Side-chain changes in a minibinder against a Pseudovibrio mobilisation domain protein

A glutamine stood in the middle of the site, a polar side chain on a helical face rich in leucine, isoleucine and methionine. It belonged to our target, a bacterial mobilisation domain-containing protein from Pseudovibrio.

The target sequence was: MKIDKTNFKFGRGKNERTAAFNLYMPLSVIADIKKRANKLNWKYGHYVAYVYENVAHPDPTKLTAIDELKKINHDQARLGNLLNAGLADTAVRANHEEMEQLLRAIRDTQTQIKAKVMAL

The starting minibinder, 94 residues long, was: MSLKEKAEEQSDKIDRALELSESGDILKNSDEILKLLSEVKDVHSEIKDKIEAMDSDDEDYKELLKLLDISVDNMDKYISFMKKMFKEMAKQNQ

Predicted complex (target, then binder):
């Protein structure tokens, strides 16, 4: 049974040719898509296309940087469980101290910037 | 927003970034710290543009431009070090 969607347009507001496109997704994602589409009485492909047209799309450059940070954070959480240990190697501690010194230098410079701006 | 108000806001953001770093959980807070510094860099560019649009130069304006450059350079160093630290930690965990 086709769903009557006279009150909305598929895709970019035009009738477009459609084709099948097979995807493998986590079962939990599939279940959620089906649940949400069913609440709206929408076909599953229609729901996915609507969401695609109405969300910000990932920037590949930003995603690569975010993925690297997520991997690092995920690995650290596992280390917290396994090593709990004085796992701060010397290089990590030295970088942290230098980063703190940089932030303090940034703050000290900002104090001078603020003073100059306030005197204008 | 006035130039003076922008300077206050930048000081608050830098103080917040330092608080987050000193809390001892720099990895959990890294995204927020980098966002704060990026916002400060953007405002530094606005201040620099306004000062350069004024007449040259009063020594105080020259000194302000130099301080802005130093601040941006140190923020860039901070960002570079944070990325290096995360990559080193990822190598040690593999």
């Amino acid at each position: 049974m086709k769903i009557d969607k006279t009150n909305f347009k598929f895709g970019r507001g035009k009738n477009e040719r459609t084709a099948a496109f097979n995807l493998y997704m986590p079962l939990s994602v599939i279940a959620d898509i089906k649940k949400r589409a069913n609440k709206l009485n929408w076909k599953y492909g229609h729901y996915v296309a609507y969401v695609y047209e109405n969300v910000a799309h990932p920037d590949p450059t930003k995603l690569t940087a975010i993925d690297e940070l997520k991997k690092i954070n995920h690995d650290q959480a596992r280390l917290g469980n396994l090593l709990n240990a004085g796992l701060a190697d010397t290089a990590v501690r030295a970088n942290h101290e230098e980063m703190e010194q940089l932030l303090r230098a940034i703050r000290d410079t900002q104090t001078q910037i603020k003073a100059k701006v306030m005197a204008l | 927003m006035s130039l003076k108000e922008k300077a206050e806001e930048q000081s608050d953001k830098i103080d917040r970034a330092l608080e987050l770093s000193e809390s001892g959980d720099i990895l959990k807070n890294s995204d927020e710290i980098l966002k704060l510094l990026s916002e400060v860099k953007d405002v530094h560019s606005e201040i620099k543009d306004k000062i350069e649009a004024m007449d040259s130069d009063d020594e105080d304006y020259k000194e302000l431009l130099k301080l802005l450059d130093i601040s941006v350079d140190n923020m860039d160093k901070y960002i570079s070090f944070m990325k290096k630290m995360f990559k080193e930690m990822a190598k040690q965990n593999q």

The binder laid its first and third helices along that face, with hydrogen bonds to the glutamine, target Q110. Every verdict on binding here, like every structure, came from computation rather than measurement. Each mutant was made from the best design so far, which I will call the reference.

Mutant 1. We began with D60Y, in binder helix 3, where the aspartate formed a salt bridge with target K116. Predicted affinity was higher, and this became the reference. The binder shifted, and the tyrosine lay against target A65, I66, L69 and L120. Covering that hydrophobic patch was probably worth more than the salt bridge.

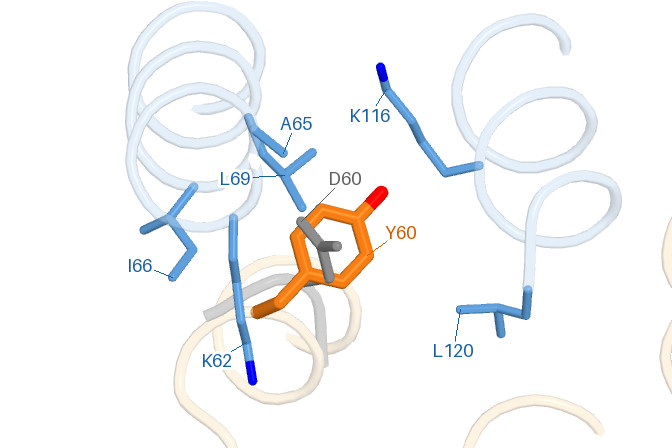
D60Y among target K62, A65, I66, L69, K116 and L120, with the old binder laid onto the new pose, the old side chain gray, the new one orange and target residues blue. Here and below, any dashes link polar atoms that lie close in one sampled model; some don't hold up in repeat predictions, and the text doesn't count them.

Mutant 2. N74E put a charge midway along helix 3, where the asparagine touched target I106. Predicted affinity fell sharply. The glutamate made a hydrogen bond to target T109, but that may have been poor compensation for holding a carboxylate near nonpolar surface.

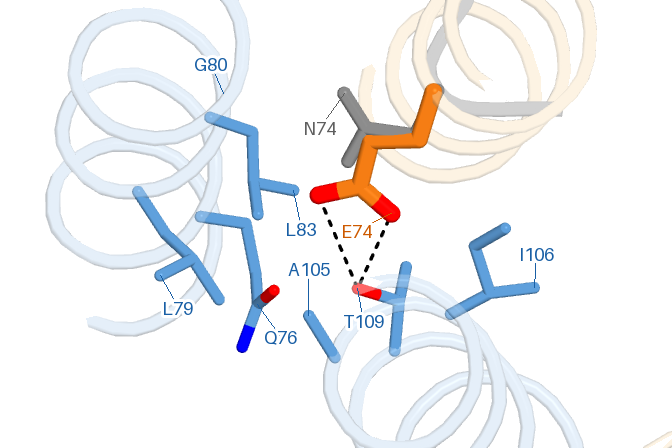
N74E with target Q76, L79, L83, I106 and T109.

Mutant 3. F81N replaced a helix 3 ring that rested on target L87 and M99. Predicted affinity stayed about level, and the reference stood. The asparagine kept both neighbours, suggesting that an aromatic ring was not essential here.

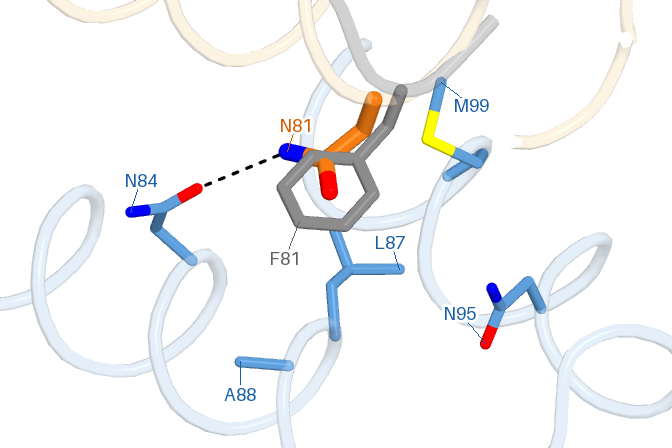
F81N near target N84, L87, N95 and M99.

Mutant 4. Y60E exchanged the tyrosine lying against target A65, I66, L69 and L120 for an acid. The result was lower predicted affinity. The binder moved, and the glutamate paired with target K116 as the original aspartate had. Both acids apparently preferred the lysine and left the hydrophobic patch unused.

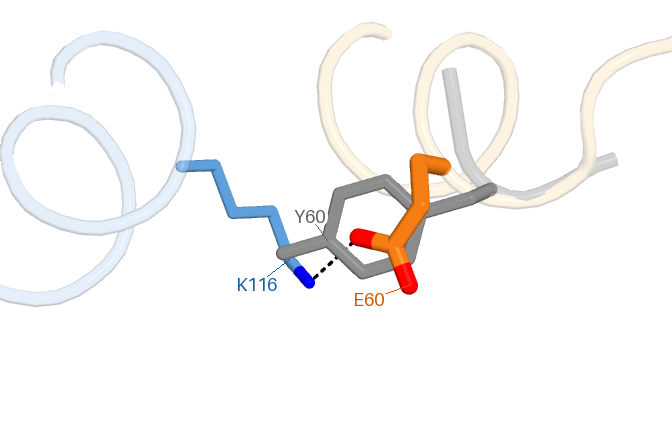
Y60E beside target K116, with the old binder laid onto the new pose.

Mutant 5. In helix 1, E8Q neutralised a glutamate that formed a salt bridge with target K114. This made little difference to predicted affinity and was not kept. The glutamine hydrogen-bonded to the same lysine, which seemed an adequate substitute.

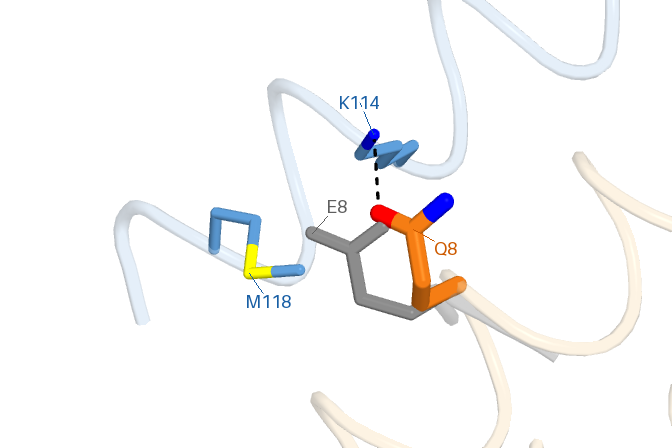
E8Q with target K114 and M118.

Mutant 6. F81Q put glutamine in place of the phenylalanine touching target L87 and M99. Predicted affinity came out lower. In a shifted pose, the glutamine kept M99, left L87 and hydrogen-bonded to target E98. Being longer than asparagine, it may have reached a partner that drew the binder into a poorer position.

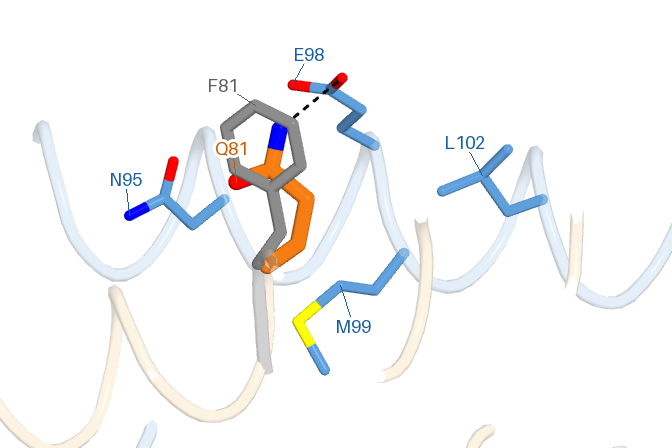
F81Q with target N95, E98, M99 and L102, the old binder overlaid on the new pose.

Mutant 7. F81K gave a positive charge to that same position beside target L87 and M99. This mutant had lower predicted affinity than the reference. The lysine formed a salt bridge with target E98 and touched M99 and L102, while its backbone bonded to N95. As with glutamine, the binder moved and this residue left L87, so engaging E98 seemed a poor trade.

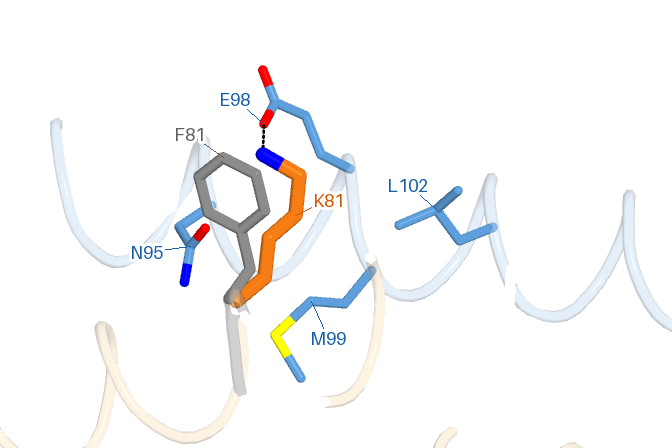
F81K with target N95, E98, M99 and L102, the old binder overlaid on the new pose.

Mutant 8. E63D shortened a helix 3 glutamate that lay along target L69 and K70 and hydrogen-bonded to target N73 through both side chain and backbone. Predicted affinity was far lower. The pose changed, and the aspartate lost those partners, only grazing target K116. Since the charge was the same, the likely problem was reach, perhaps with aspartate's weaker tendency to form helices.

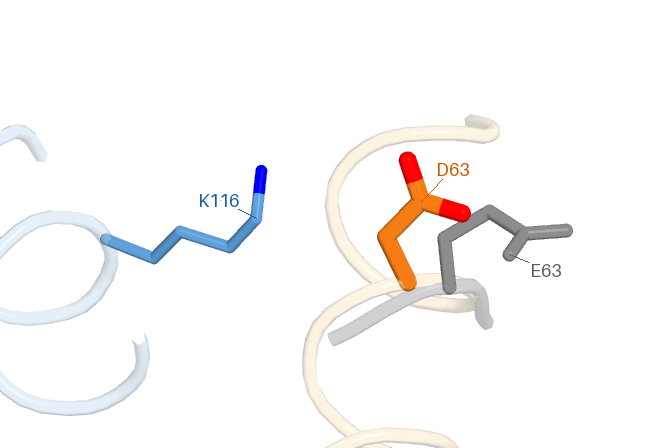
E63D and target K116, with the old binder laid onto the new pose.

Mutant 9. Near the start of helix 1, K4I replaced a lysine that leaned on target M118. A large drop in predicted affinity followed. The mutant could not be placed reliably on the target, so there were no trustworthy contacts to explain the loss.

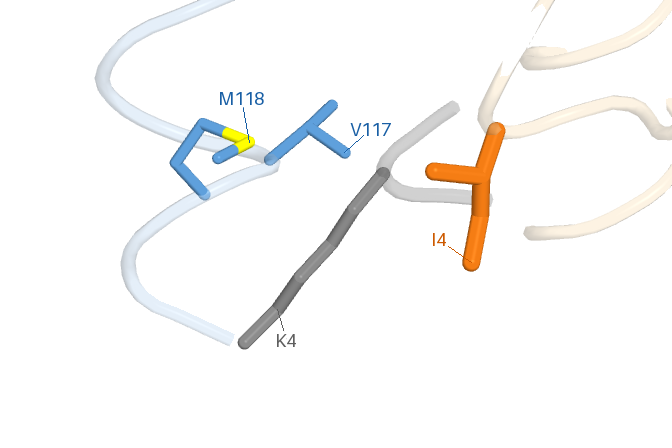
K4I near target V117 and M118, with the mutant laid onto the earlier design's pose.

Mutant 10. L64D swapped a helix 3 leucine in contact with target K116 for aspartate. Predicted affinity went down. The aspartate gained a salt bridge to that lysine, but nearby binder Y61 lost touch with target L120. The ion pair probably could not repay the loss of nonpolar bulk beside the hydrophobic patch.

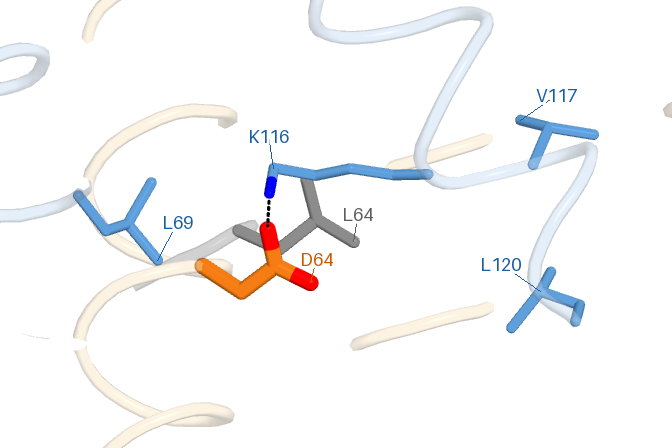
L64D among target L69, K116, V117 and L120.

Mutant 11. One turn along, L67A trimmed a leucine that touched target I72, N73, T109, Q112 and I113. Predicted affinity rose, and this mutant, still carrying Y60, became the reference. The alanine kept I113, and its backbone hydrogen-bonded to target N73 and Q76. In helix 2, binder H44 and I47 settled against target Q110 and V117 respectively. The smaller side chain plausibly let the proteins sit more snugly together.

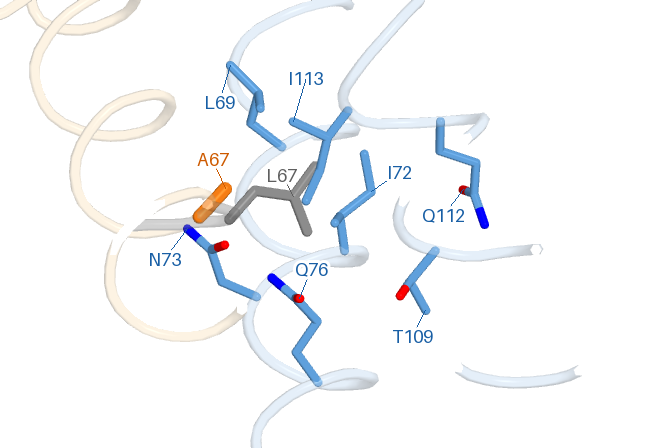
L67A among target I72, N73, Q76, T109, Q112 and I113.

Mutant 12. I70K changed a helix 3 isoleucine lying against target N73 and Q76. Predicted affinity was essentially unchanged, so isoleucine stayed. The lysine met the same residues, presumably using its hydrocarbon stem much as isoleucine had.

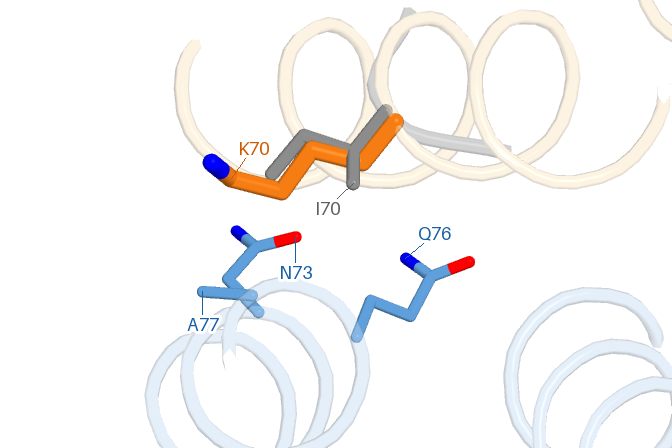
I70K beside target N73, Q76 and A77.

Mutant 13. M75V shortened a helix 3 methionine that only brushed target I106 and Q110. No clear change in predicted affinity resulted, and the reference remained. Valine made equally faint contact, suggesting that this position contributed little directly.

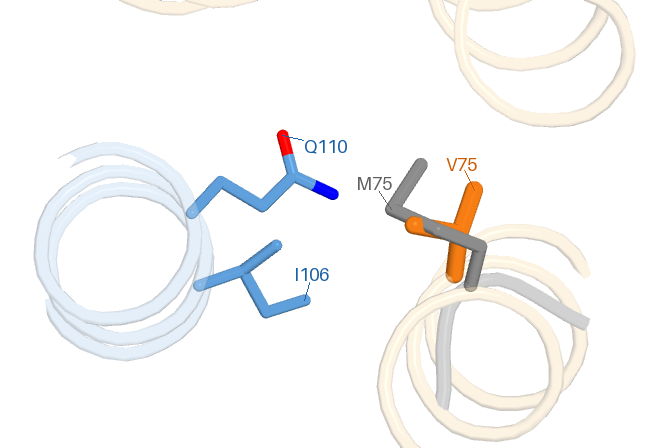
M75V with target I106 and Q110.

Mutant 14. E63Y put a ring in place of the glutamate that met target L69, K70 and N73. Predicted affinity held steady, and the change was not adopted. The tyrosine kept L69, K70 and the backbone bond to N73, and also reached target I66. That added contact may have offset the lost side-chain hydrogen bond.

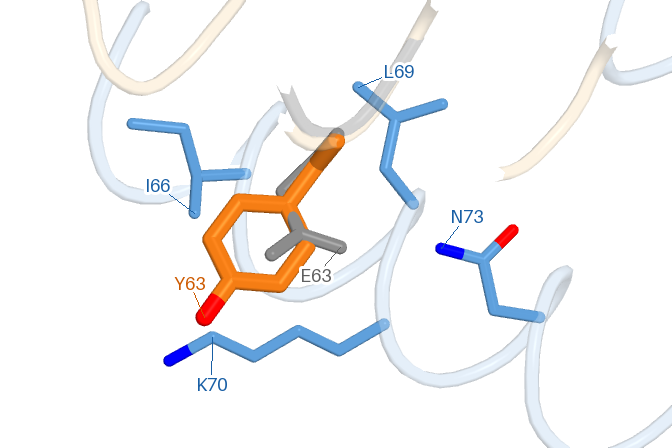
E63Y among target I66, L69, K70 and N73.

Mutant 15. Y61F removed the hydroxyl from a helix 3 tyrosine resting on target L120. Mutant and reference had similar predicted affinity, and tyrosine was retained. Phenylalanine made the same contact, so the hydroxyl appeared dispensable.

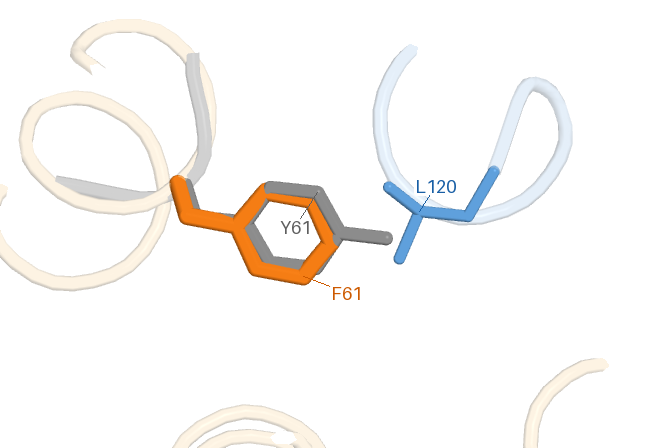
Y61F beside target L120.

Mutant 16. E63L gave a purely aliphatic side chain to the position facing target L69, K70 and N73. Predicted affinity was about the same, leaving the reference in place. Like tyrosine, leucine touched target I66, L69 and K70 and kept the backbone bond to N73. What this position seemed to need was enough hydrocarbon to cover that surface, which of the residues tried only aspartate lacked.

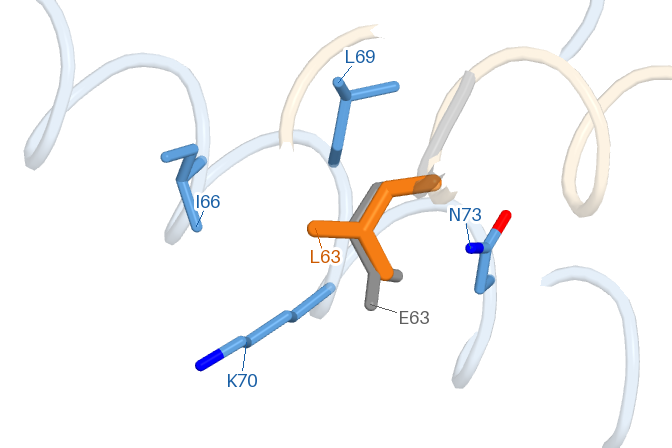
E63L among target I66, L69, K70 and N73.

Mutant 17. A67Y enlarged the alanine that touched target I113 and made backbone bonds to target N73 and Q76. This lowered predicted affinity. The tyrosine contacted target I72, Q76, T109 and I113, but the backbone bond to N73 was gone. Like the original leucine, it touched more of the target yet probably hindered a close fit.

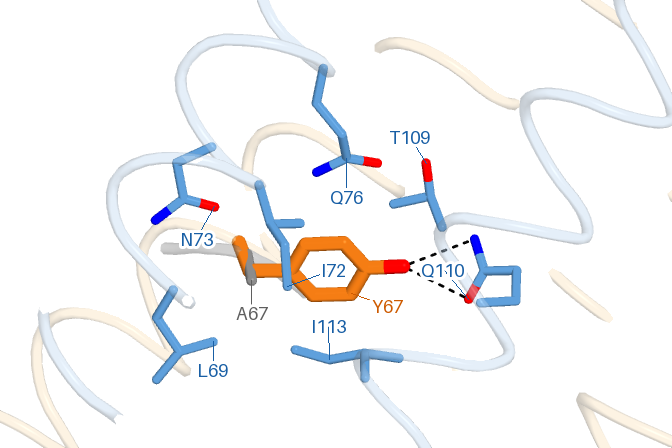
A67Y among target I72, N73, Q76, T109 and I113.

The best design overall was mutant 11, which carried D60Y and L67A. Its predicted affinity was far higher than that of the starting design, and its interface was modelled with confidence.

Its sequence was: MSLKEKAEEQSDKIDRALELSESGDILKNSDEILKLLSEVKDVHSEIKDKIEAMDSDDEYYKELLKALDISVDNMDKYISFMKKMFKEMAKQNQ

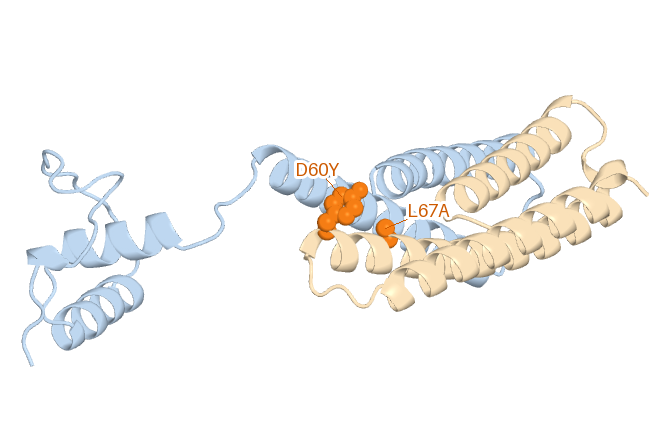
The whole final complex, with the target pale blue, the binder pale orange and the changed side chains, Y60 and A67, as orange spheres.

So what did this target want from a binder? The predictions favored a large aromatic side chain at binder position 60, covering target A65, I66, L69 and L120, and a small one at 67, close to target N73, Q76 and I113. Between them, they favored leucine over aspartate at 64, and a side chain at 63 able to lie along target L69 and K70, whether glutamate, leucine or tyrosine. They also supported keeping binder N74 and K4, although each was tested against only one alternative and the lysine's role went unexplained.

Elsewhere the binder had latitude: glutamate or glutamine at 8, tyrosine or phenylalanine at 61, isoleucine or lysine at 70, methionine or valine at 75, and phenylalanine or asparagine at 81. The things to avoid, by these predictions, were acids at 60, 64 and 74, aspartate at 63, isoleucine at 4, bulk at 67, and long polar side chains at 81 that turned toward target E98. Wherever a change traded a hydrophobic side chain for a salt bridge, predicted affinity was lower.